# Substitutions in a nanobody designed against a ricin B lectin domain

The target was a ricin B lectin domain-containing protein from an unclassified Streptomyces.

Target sequence: MTAAGPASASDVDWQILTSDSGRPGGIAQWSGPDTFRVCDNQADGLRAWGRATWGSGSSTTLQDANGAGTCTTGHTNSLKAGVPLTMEICLRDGPTGPLRYCVTKTGKA

Starting nanobody, numbered sequentially along the chain: QVQLQESGGGLVQAGGSLRLSCTVSGRLLKSSSMGWFRQAAGKGREFVAAMYWNVDRSYHTDSVKGRFTISKDSAKNTMYLQMNSLKPEDTAVYYCAHQRNFLLIDLPDNYDNWGQGTQVTVSS

Modelled complex:
Amino acid sequence: MTAAGPASASDVDWQILTSDSGRPGGIAQWSGPDTFRVCDNQADGLRAWGRATWGSGSSTTLQDANGAGTCTTGHTNSLKAGVPLTMEICLRDGPTGPLRYCVTKTGKA
Amino acid sequence: QVQLQESGGGLVQAGGSLRLSCTVSGRLLKSSSMGWFRQAAGKGREFVAAMYWNVDRSYHTDSVKGRFTISKDSAKNTMYLQMNSLKPEDTAVYYCAHQRNFLLIDLPDNYDNWGQGTQVTVSS
């Protein structure tokens, strides 16, 4: 189940932004020990698509298609601080379109 | 509560430069954003530039691209706006602002805390 709606202002551990020019269209955020969030930051018909990957192949994928200024929140396993976590954030045209403007970063949970 | 104070405004001839500073007191969230806005006489506040505090990403309105640069010094908790090649239409009160959120950073209605403003006047 995904939560839709505007993000509540709280501290995050780190975030990444799509590579499009100007205001980034998509944002992914990590807040330990288990919170992964994908946000749509533009009103051009593209949705935000994100993936978190950890361990030896665990992953979760979220999309936010609820309009500009909204986020979808998901959860991982509870991860100990310091373990590697890879996030990817992209924009996508509809549910079946190609992923565009992708940025991938490996940080720590 | 975050509090903001601008400095560095003044009178300058067209083609000149100014650097504005915005000193921040209080705790900034890692996800928060800071912005510069300006208000010319008789007009609403206009977006100039913004940055995310903990990500190397900034965004400038088209009319200032190439002339203005937003930056920060995290050790001094200070945001800057370097303004080069100033034009009379840049004349305005310039405000720094802080948003606890991270979305839609070019919209003034999303900003929660504002400085008192500093006047920039560009003579022809």

All structures here were computed, and each verdict on binding comes from a predicted score for the interface, not a measurement.

Mutant 1. Leu107Phe scored level with the parent, the best design so far. This CDR3 leucine had no steady contact with the target, and the larger ring only grazed the target's Arg23. The parent was kept.

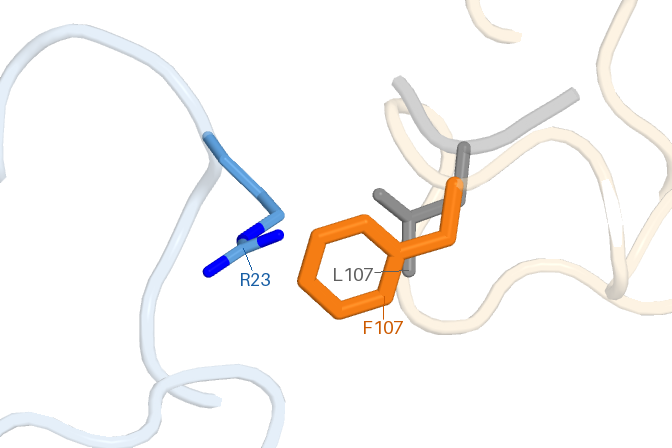
Leu107Phe beside target Arg23, with the old side chain in gray, the new one in orange and target residues in blue. The close-ups each come from a single predicted structure, whose polar contacts are dashed; the text counts only contacts that most of the models share.

Mutant 2. Tyr59Arg + Leu103Asn was a far poorer predicted binder, with no reliable pose. In the parent, CDR2's Tyr59 lay against target Gly22 and Arg23, and CDR3's Leu103 against target Asn41 and Gly69. A positive charge beside Arg23, a polar amide replacing a hydrophobic contact, or both could have been responsible.

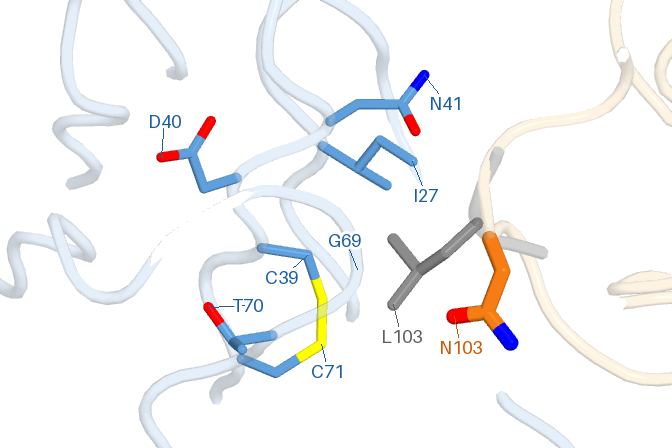
Leu103Asn among target residues including Cys39, Asn41 and Gly69.

Mutant 3. Arg27Gly made little difference to the score, and the parent stayed. CDR1 lost its salt bridge to target Asp11, along with the backbone hydrogen bond from the binder's Lys30 to the same residue. Those links apparently contributed little.

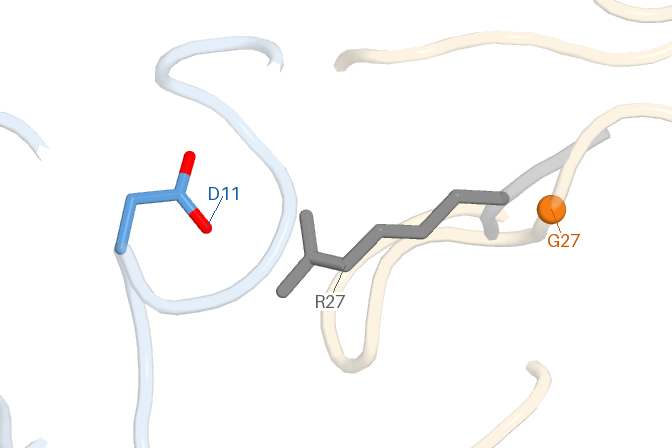
Arg27Gly near target Asp11.

Mutant 4. Leu104Thr + Asp106Tyr was far inferior by the score and could not be placed with confidence. In the parent's CDR3, Leu104 packed against target Asn41 and Gly69 and made a backbone hydrogen bond to Asn41, while Asp106 formed a salt bridge with target Arg23. Either the shorter side chain or the lost charge might have mattered.

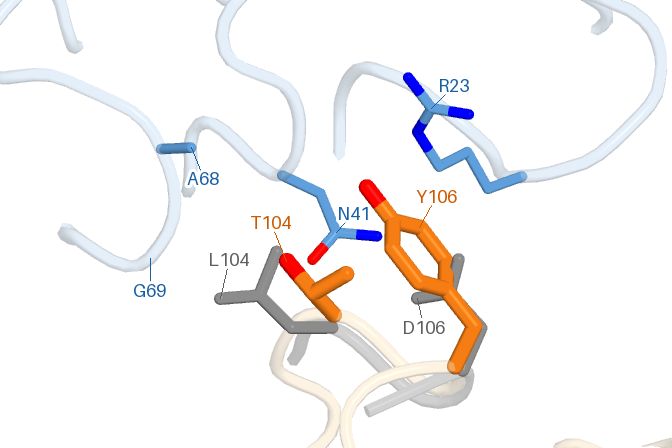
Leu104Thr + Asp106Tyr with target Arg23, Asn41, Ala68 and Gly69.

Mutant 5. Ser31Gly + Tyr59Trp was about as good a predicted binder as the parent, which it did not replace. Glycine in CDR1 gave up most of the serine's contact with target Val12. Tryptophan covered target Gly22 and Arg23 as tyrosine had, suggesting that either aromatic ring suited that loop.

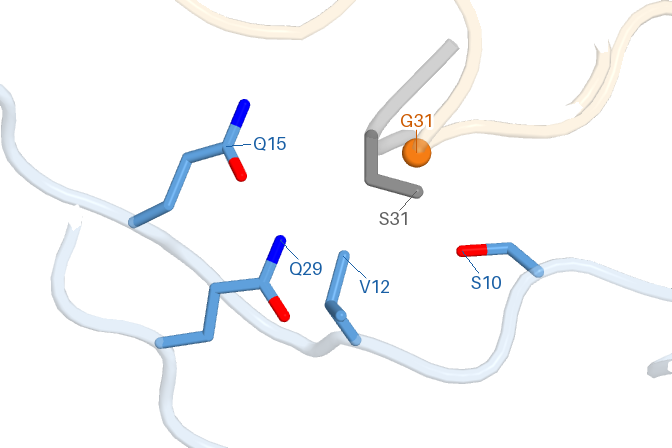
Ser31Gly with target Ser10, Val12, Gln15 and Gln29.

Mutant 6. Asn101Leu + Leu104Asn proved far inferior by the score, leaving no dependable model of the complex. CDR3's Asn101 had only brushed target Ala7 and Ala9, whereas Leu104 had been seated against target Asn41 and Gly69. That made the loss of the leucine the likelier cause, though the pair could not settle it.

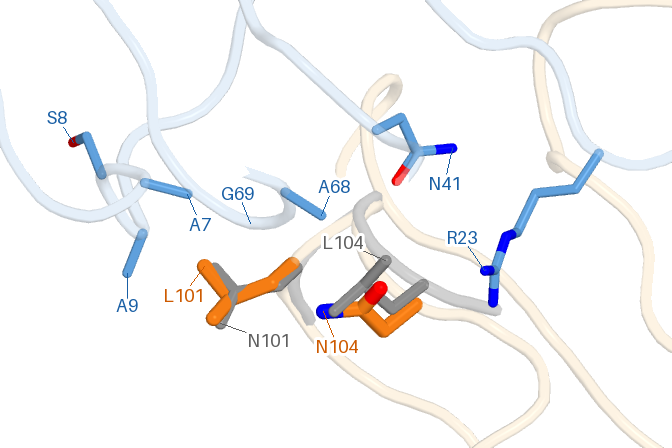
Asn101Leu + Leu104Asn with target residues including Ala7, Ala9, Asn41 and Gly69.

Mutant 7. Arg100Val left predicted binding essentially unchanged. The CDR3 arginine had skimmed target Ala9, and valine made no lasting contact. The binder's Leu104 picked up packing against target Arg23 without evident benefit, and the parent remained.

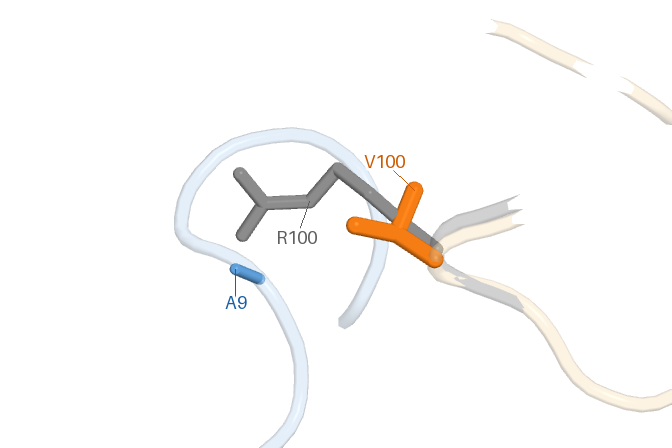
Arg100Val near target Ala9.

Mutant 8. Leu104Lys was on a par with the parent by the score and was not adopted. Lysine preserved the backbone hydrogen bond to target Asn41 and packed against target Ala68 instead of Asn41 and Gly69. Its long aliphatic stem probably stood in for leucine, even with a charge at the tip.

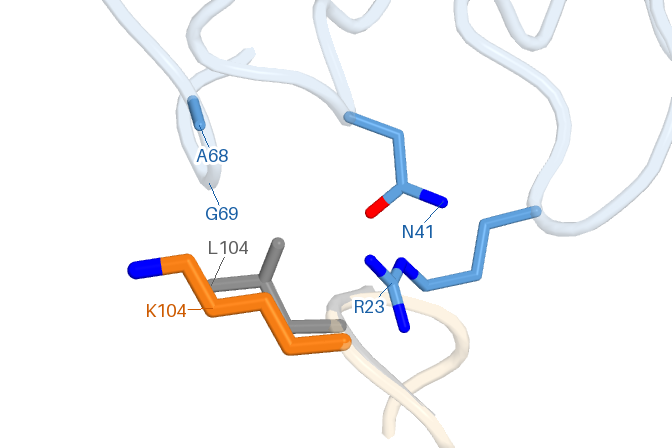
Leu104Lys with target Arg23, Asn41, Ala68 and Gly69.

Mutant 9. Tyr52Phe + Phe102Pro was a better predicted binder and became the parent. In CDR2, Phe52 still packed against target Leu17 and Pro24 but lost the tyrosine's contact with Ile27 and hydrogen bond to Asn41. In CDR3, Phe102 had spread over target Ile27, Gln29, Cys39 and Cys71, while proline met Gln15 and Ile27. The binder's Leu103 also slipped off target Asn41. The smaller set of contacts did not explain the gain, although proline may have stiffened the loop in a useful shape.

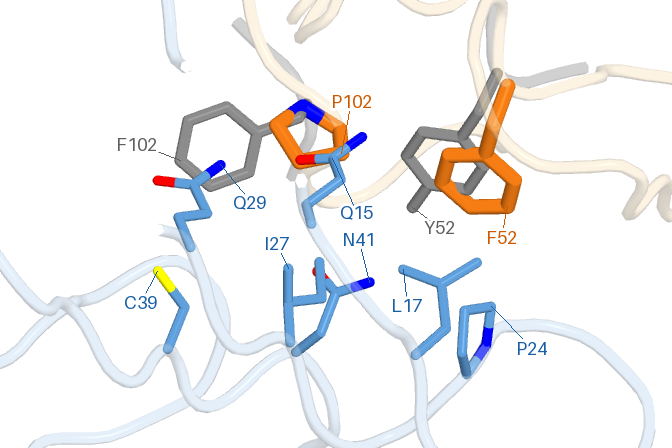
Tyr52Phe + Phe102Pro with target residues including Gln15, Leu17, Pro24 and Ile27.

Mutant 10. Pro102Phe + Leu107Phe was inferior to the new parent by the score. Phe102 left target Gln15 and lay on Ile27, Gln29 and Cys39, and the binder's Asn54 lost a hydrogen bond to Gln15. Phe107 again only grazed target Arg23. Since Leu107Phe alone had been neutral, suspicion fell on the removal of proline.

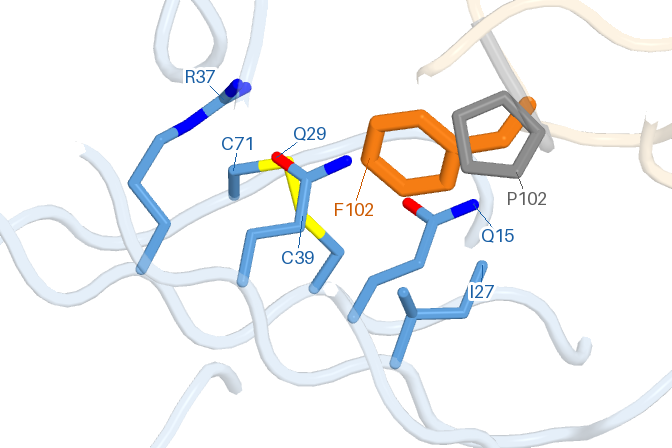
Pro102Phe with target residues including Gln15, Ile27, Gln29 and Cys39.

Mutant 11. Gln99Arg was far superior by the score and was carried forward as the parent. Neither side chain at this CDR3 position made steady contact with the target. Elsewhere, the binder's Tyr59 gained packing against target Pro24, and Leu103 regained target Asn41. The effect therefore seemed indirect, perhaps through the way arginine supported CDR3.

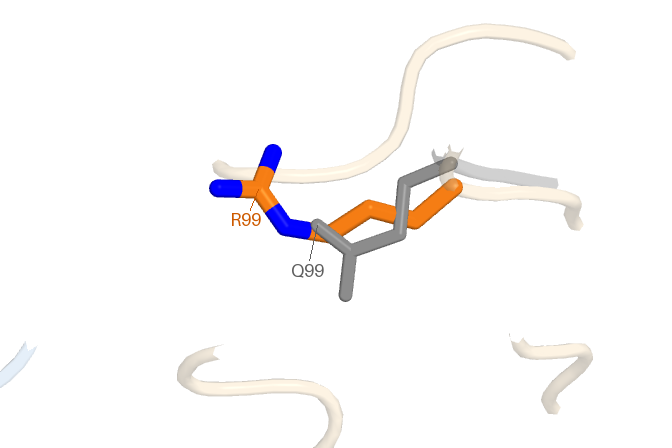
Gln99Arg, with no target residue close enough to be drawn.

Mutant 12. Arg57Ser + Leu104Thr gave a far poorer predicted binder with no trustworthy pose. CDR2's Arg57 had rested on target Leu17 and Pro24 and hydrogen-bonded to the backbone of Thr18, Asp20 and Gly22, a reach that serine lacks. Leu104 by now packed against target Arg23, Ala68 and Gly69. With both side chains shortened, their separate costs were unknown.

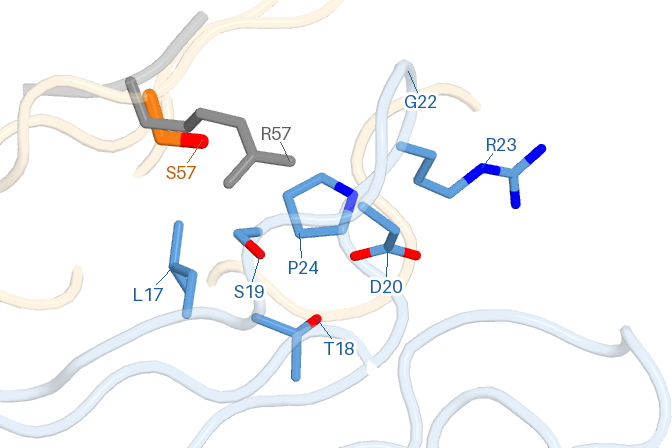
Arg57Ser with target residues including Leu17, Thr18, Asp20, Gly22 and Pro24.

Mutant 13. Pro102Phe, this time alone, was far inferior by the score. The ring again traded target Gln15 for Gln29 and Cys39 while keeping Ile27, and the binder's Leu103 lost its own contact with Cys39. This isolated proline's advantage in the current parent and suggested that a bulky neighbor unsettled Leu103.

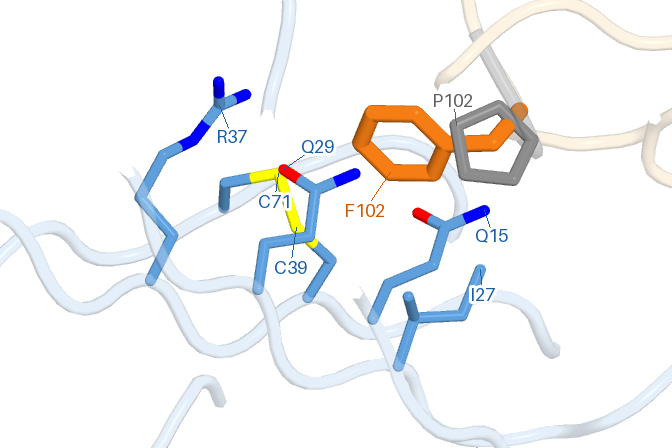
Pro102Phe beside target residues including Gln15, Ile27, Cys39 and Cys71.

Mutant 14. Pro102Tyr was a poorer predicted binder than the parent. Tyrosine left target Ile27, packed against Gln15 and Leu17, and formed hydrogen bonds to Gln15 and, through its backbone, Asn41. The binder's Lys30 added a backbone hydrogen bond to Gln15. Yet Leu103 again lost target Cys39, and the new bonds apparently could not make up for removing proline.

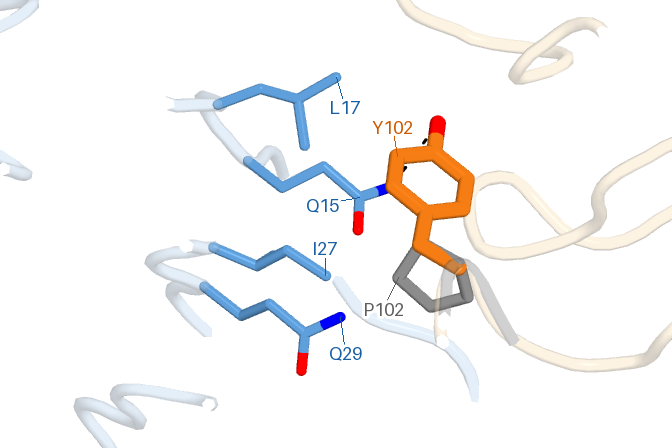
Pro102Tyr with target Gln15, Leu17, Ile27 and Gln29.

Mutant 15. Tyr59Lys + Leu103Asn came out far inferior by the score, and its position on the target was uncertain. The parent's Tyr59 covered target Gly22, Arg23 and Pro24, and its Leu103 covered Cys39, Asn41 and Gly69. As in mutant 2, a positive charge at 59 came with a polar residue at 103, so neither could be blamed individually.

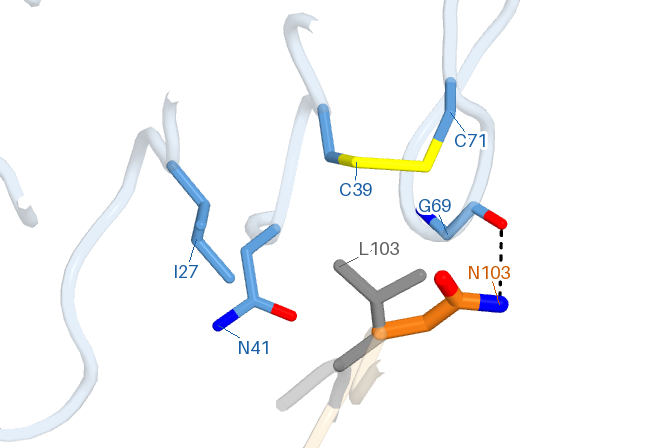
Leu103Asn with target Ile27, Cys39, Asn41, Gly69 and Cys71.

Mutant 16. Ser31Lys was neither a better nor a poorer predicted binder, so the parent stood. Lysine kept the serine's backbone hydrogen bond to target Asp11 and contact with Val12, and it added packing on Asp11 and a hydrogen bond to the Ser10 backbone. Those gains may have been offset by the like charge of target Arg37 nearby and by the binder's Leu103 leaving target Cys39.

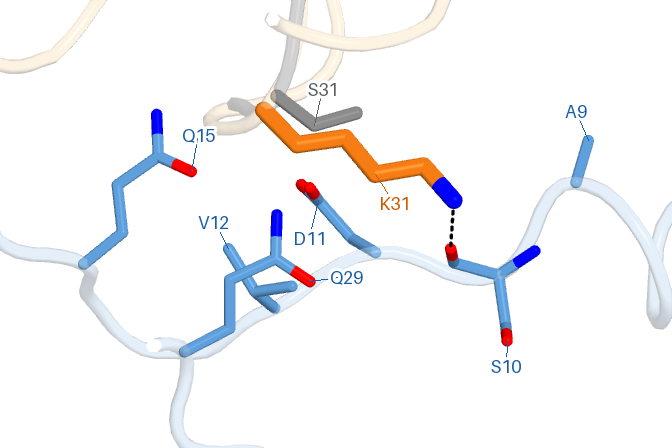
Ser31Lys with target residues including Ser10, Asp11 and Val12.

Mutant 17. Leu103Val was a far poorer predicted binder. Valine touched the same target residues as leucine, Cys39, Asn41 and Gly69, so the contacts offered no explanation. A shorter side chain that branches next to the backbone may have filled the site less well or strained the loop.

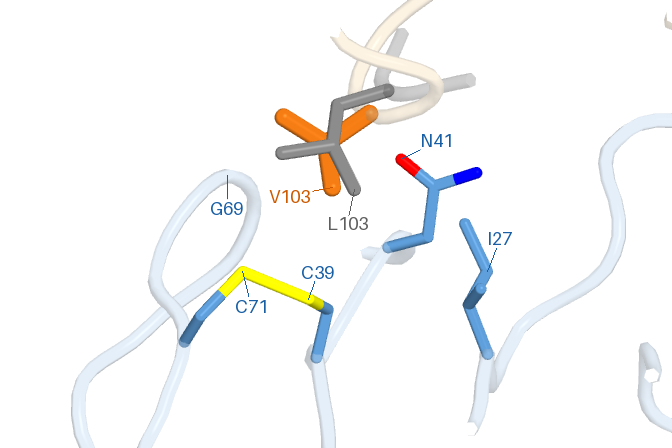
Leu103Val with target Ile27, Cys39, Asn41, Gly69 and Cys71.

Mutant 18. Leu104Ser was far inferior by the score. Serine kept the backbone hydrogen bond to target Asn41 but lost the packing against Arg23, Ala68 and Gly69. The binder's Lys30, Pro102 and Leu103 also lost contact with target Asp13, Gln15 and Asn41, respectively. A new salt bridge from Arg57 to target Asp20 and packing of Asp106 on target Arg23 did not compensate. Given the earlier tolerance of lysine, position 104 seemed to need a long side chain.

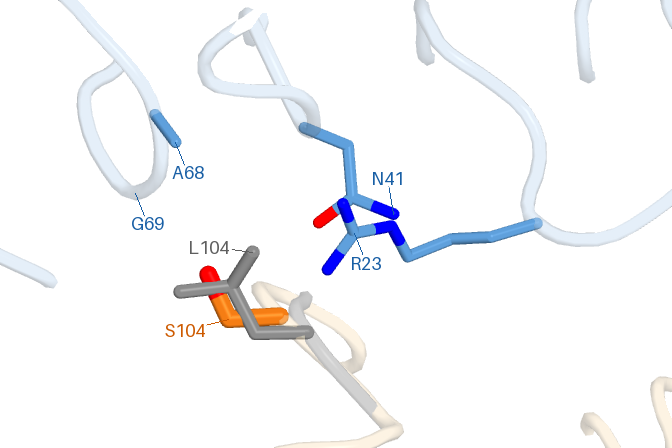
Leu104Ser with target Arg23, Asn41, Ala68 and Gly69.

The best design overall was mutant 11, carrying Tyr52Phe + Gln99Arg + Phe102Pro. It was a far better predicted binder than the starting nanobody, with a confidently modelled interface.

Final sequence: QVQLQESGGGLVQAGGSLRLSCTVSGRLLKSSSMGWFRQAAGKGREFVAAMFWNVDRSYHTDSVKGRFTISKDSAKNTMYLQMNSLKPEDTAVYYCAHRRNPLLIDLPDNYDNWGQGTQVTVSS

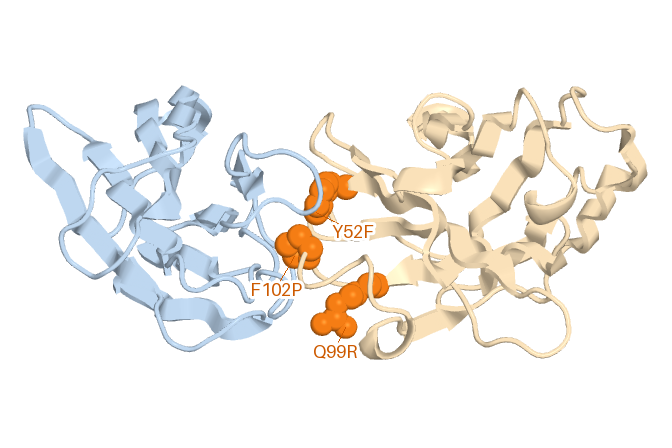
The final complex, with the target in pale blue, the binder in pale orange and the side chains that differ from the start as orange spheres.

For this target, the predictions favored a precisely fitted CDR3. They preferred proline at 102, against target Gln15 and Ile27, and leucine at 103, against Cys39, Asn41 and Gly69. At 104 they favored a long side chain, leucine or possibly lysine, with its backbone bonded to target Asn41. Arginine at 99 helped greatly without steady target contact.

On the target stretch from Leu17 to Pro24, the favored design used Phe52 and Val55 for hydrophobic packing, an aromatic ring at 59, Arg57 for hydrogen bonds to the backbone and Asp106 for a salt bridge to Arg23. None of these was changed alone, so their individual importance was less certain. Binder positions 27, 31, 100 and 107 tolerated the substitutions tried.

The predictions argued against aromatic rings at 102, valine at 103 and serine at 104. Asparagine at 103, threonine or asparagine at 104, and positive charge at 59 were also suspect, though seen only in paired substitutions. Extra contacts did not reliably improve predicted binding, and the shape of CDR3 appeared to matter more.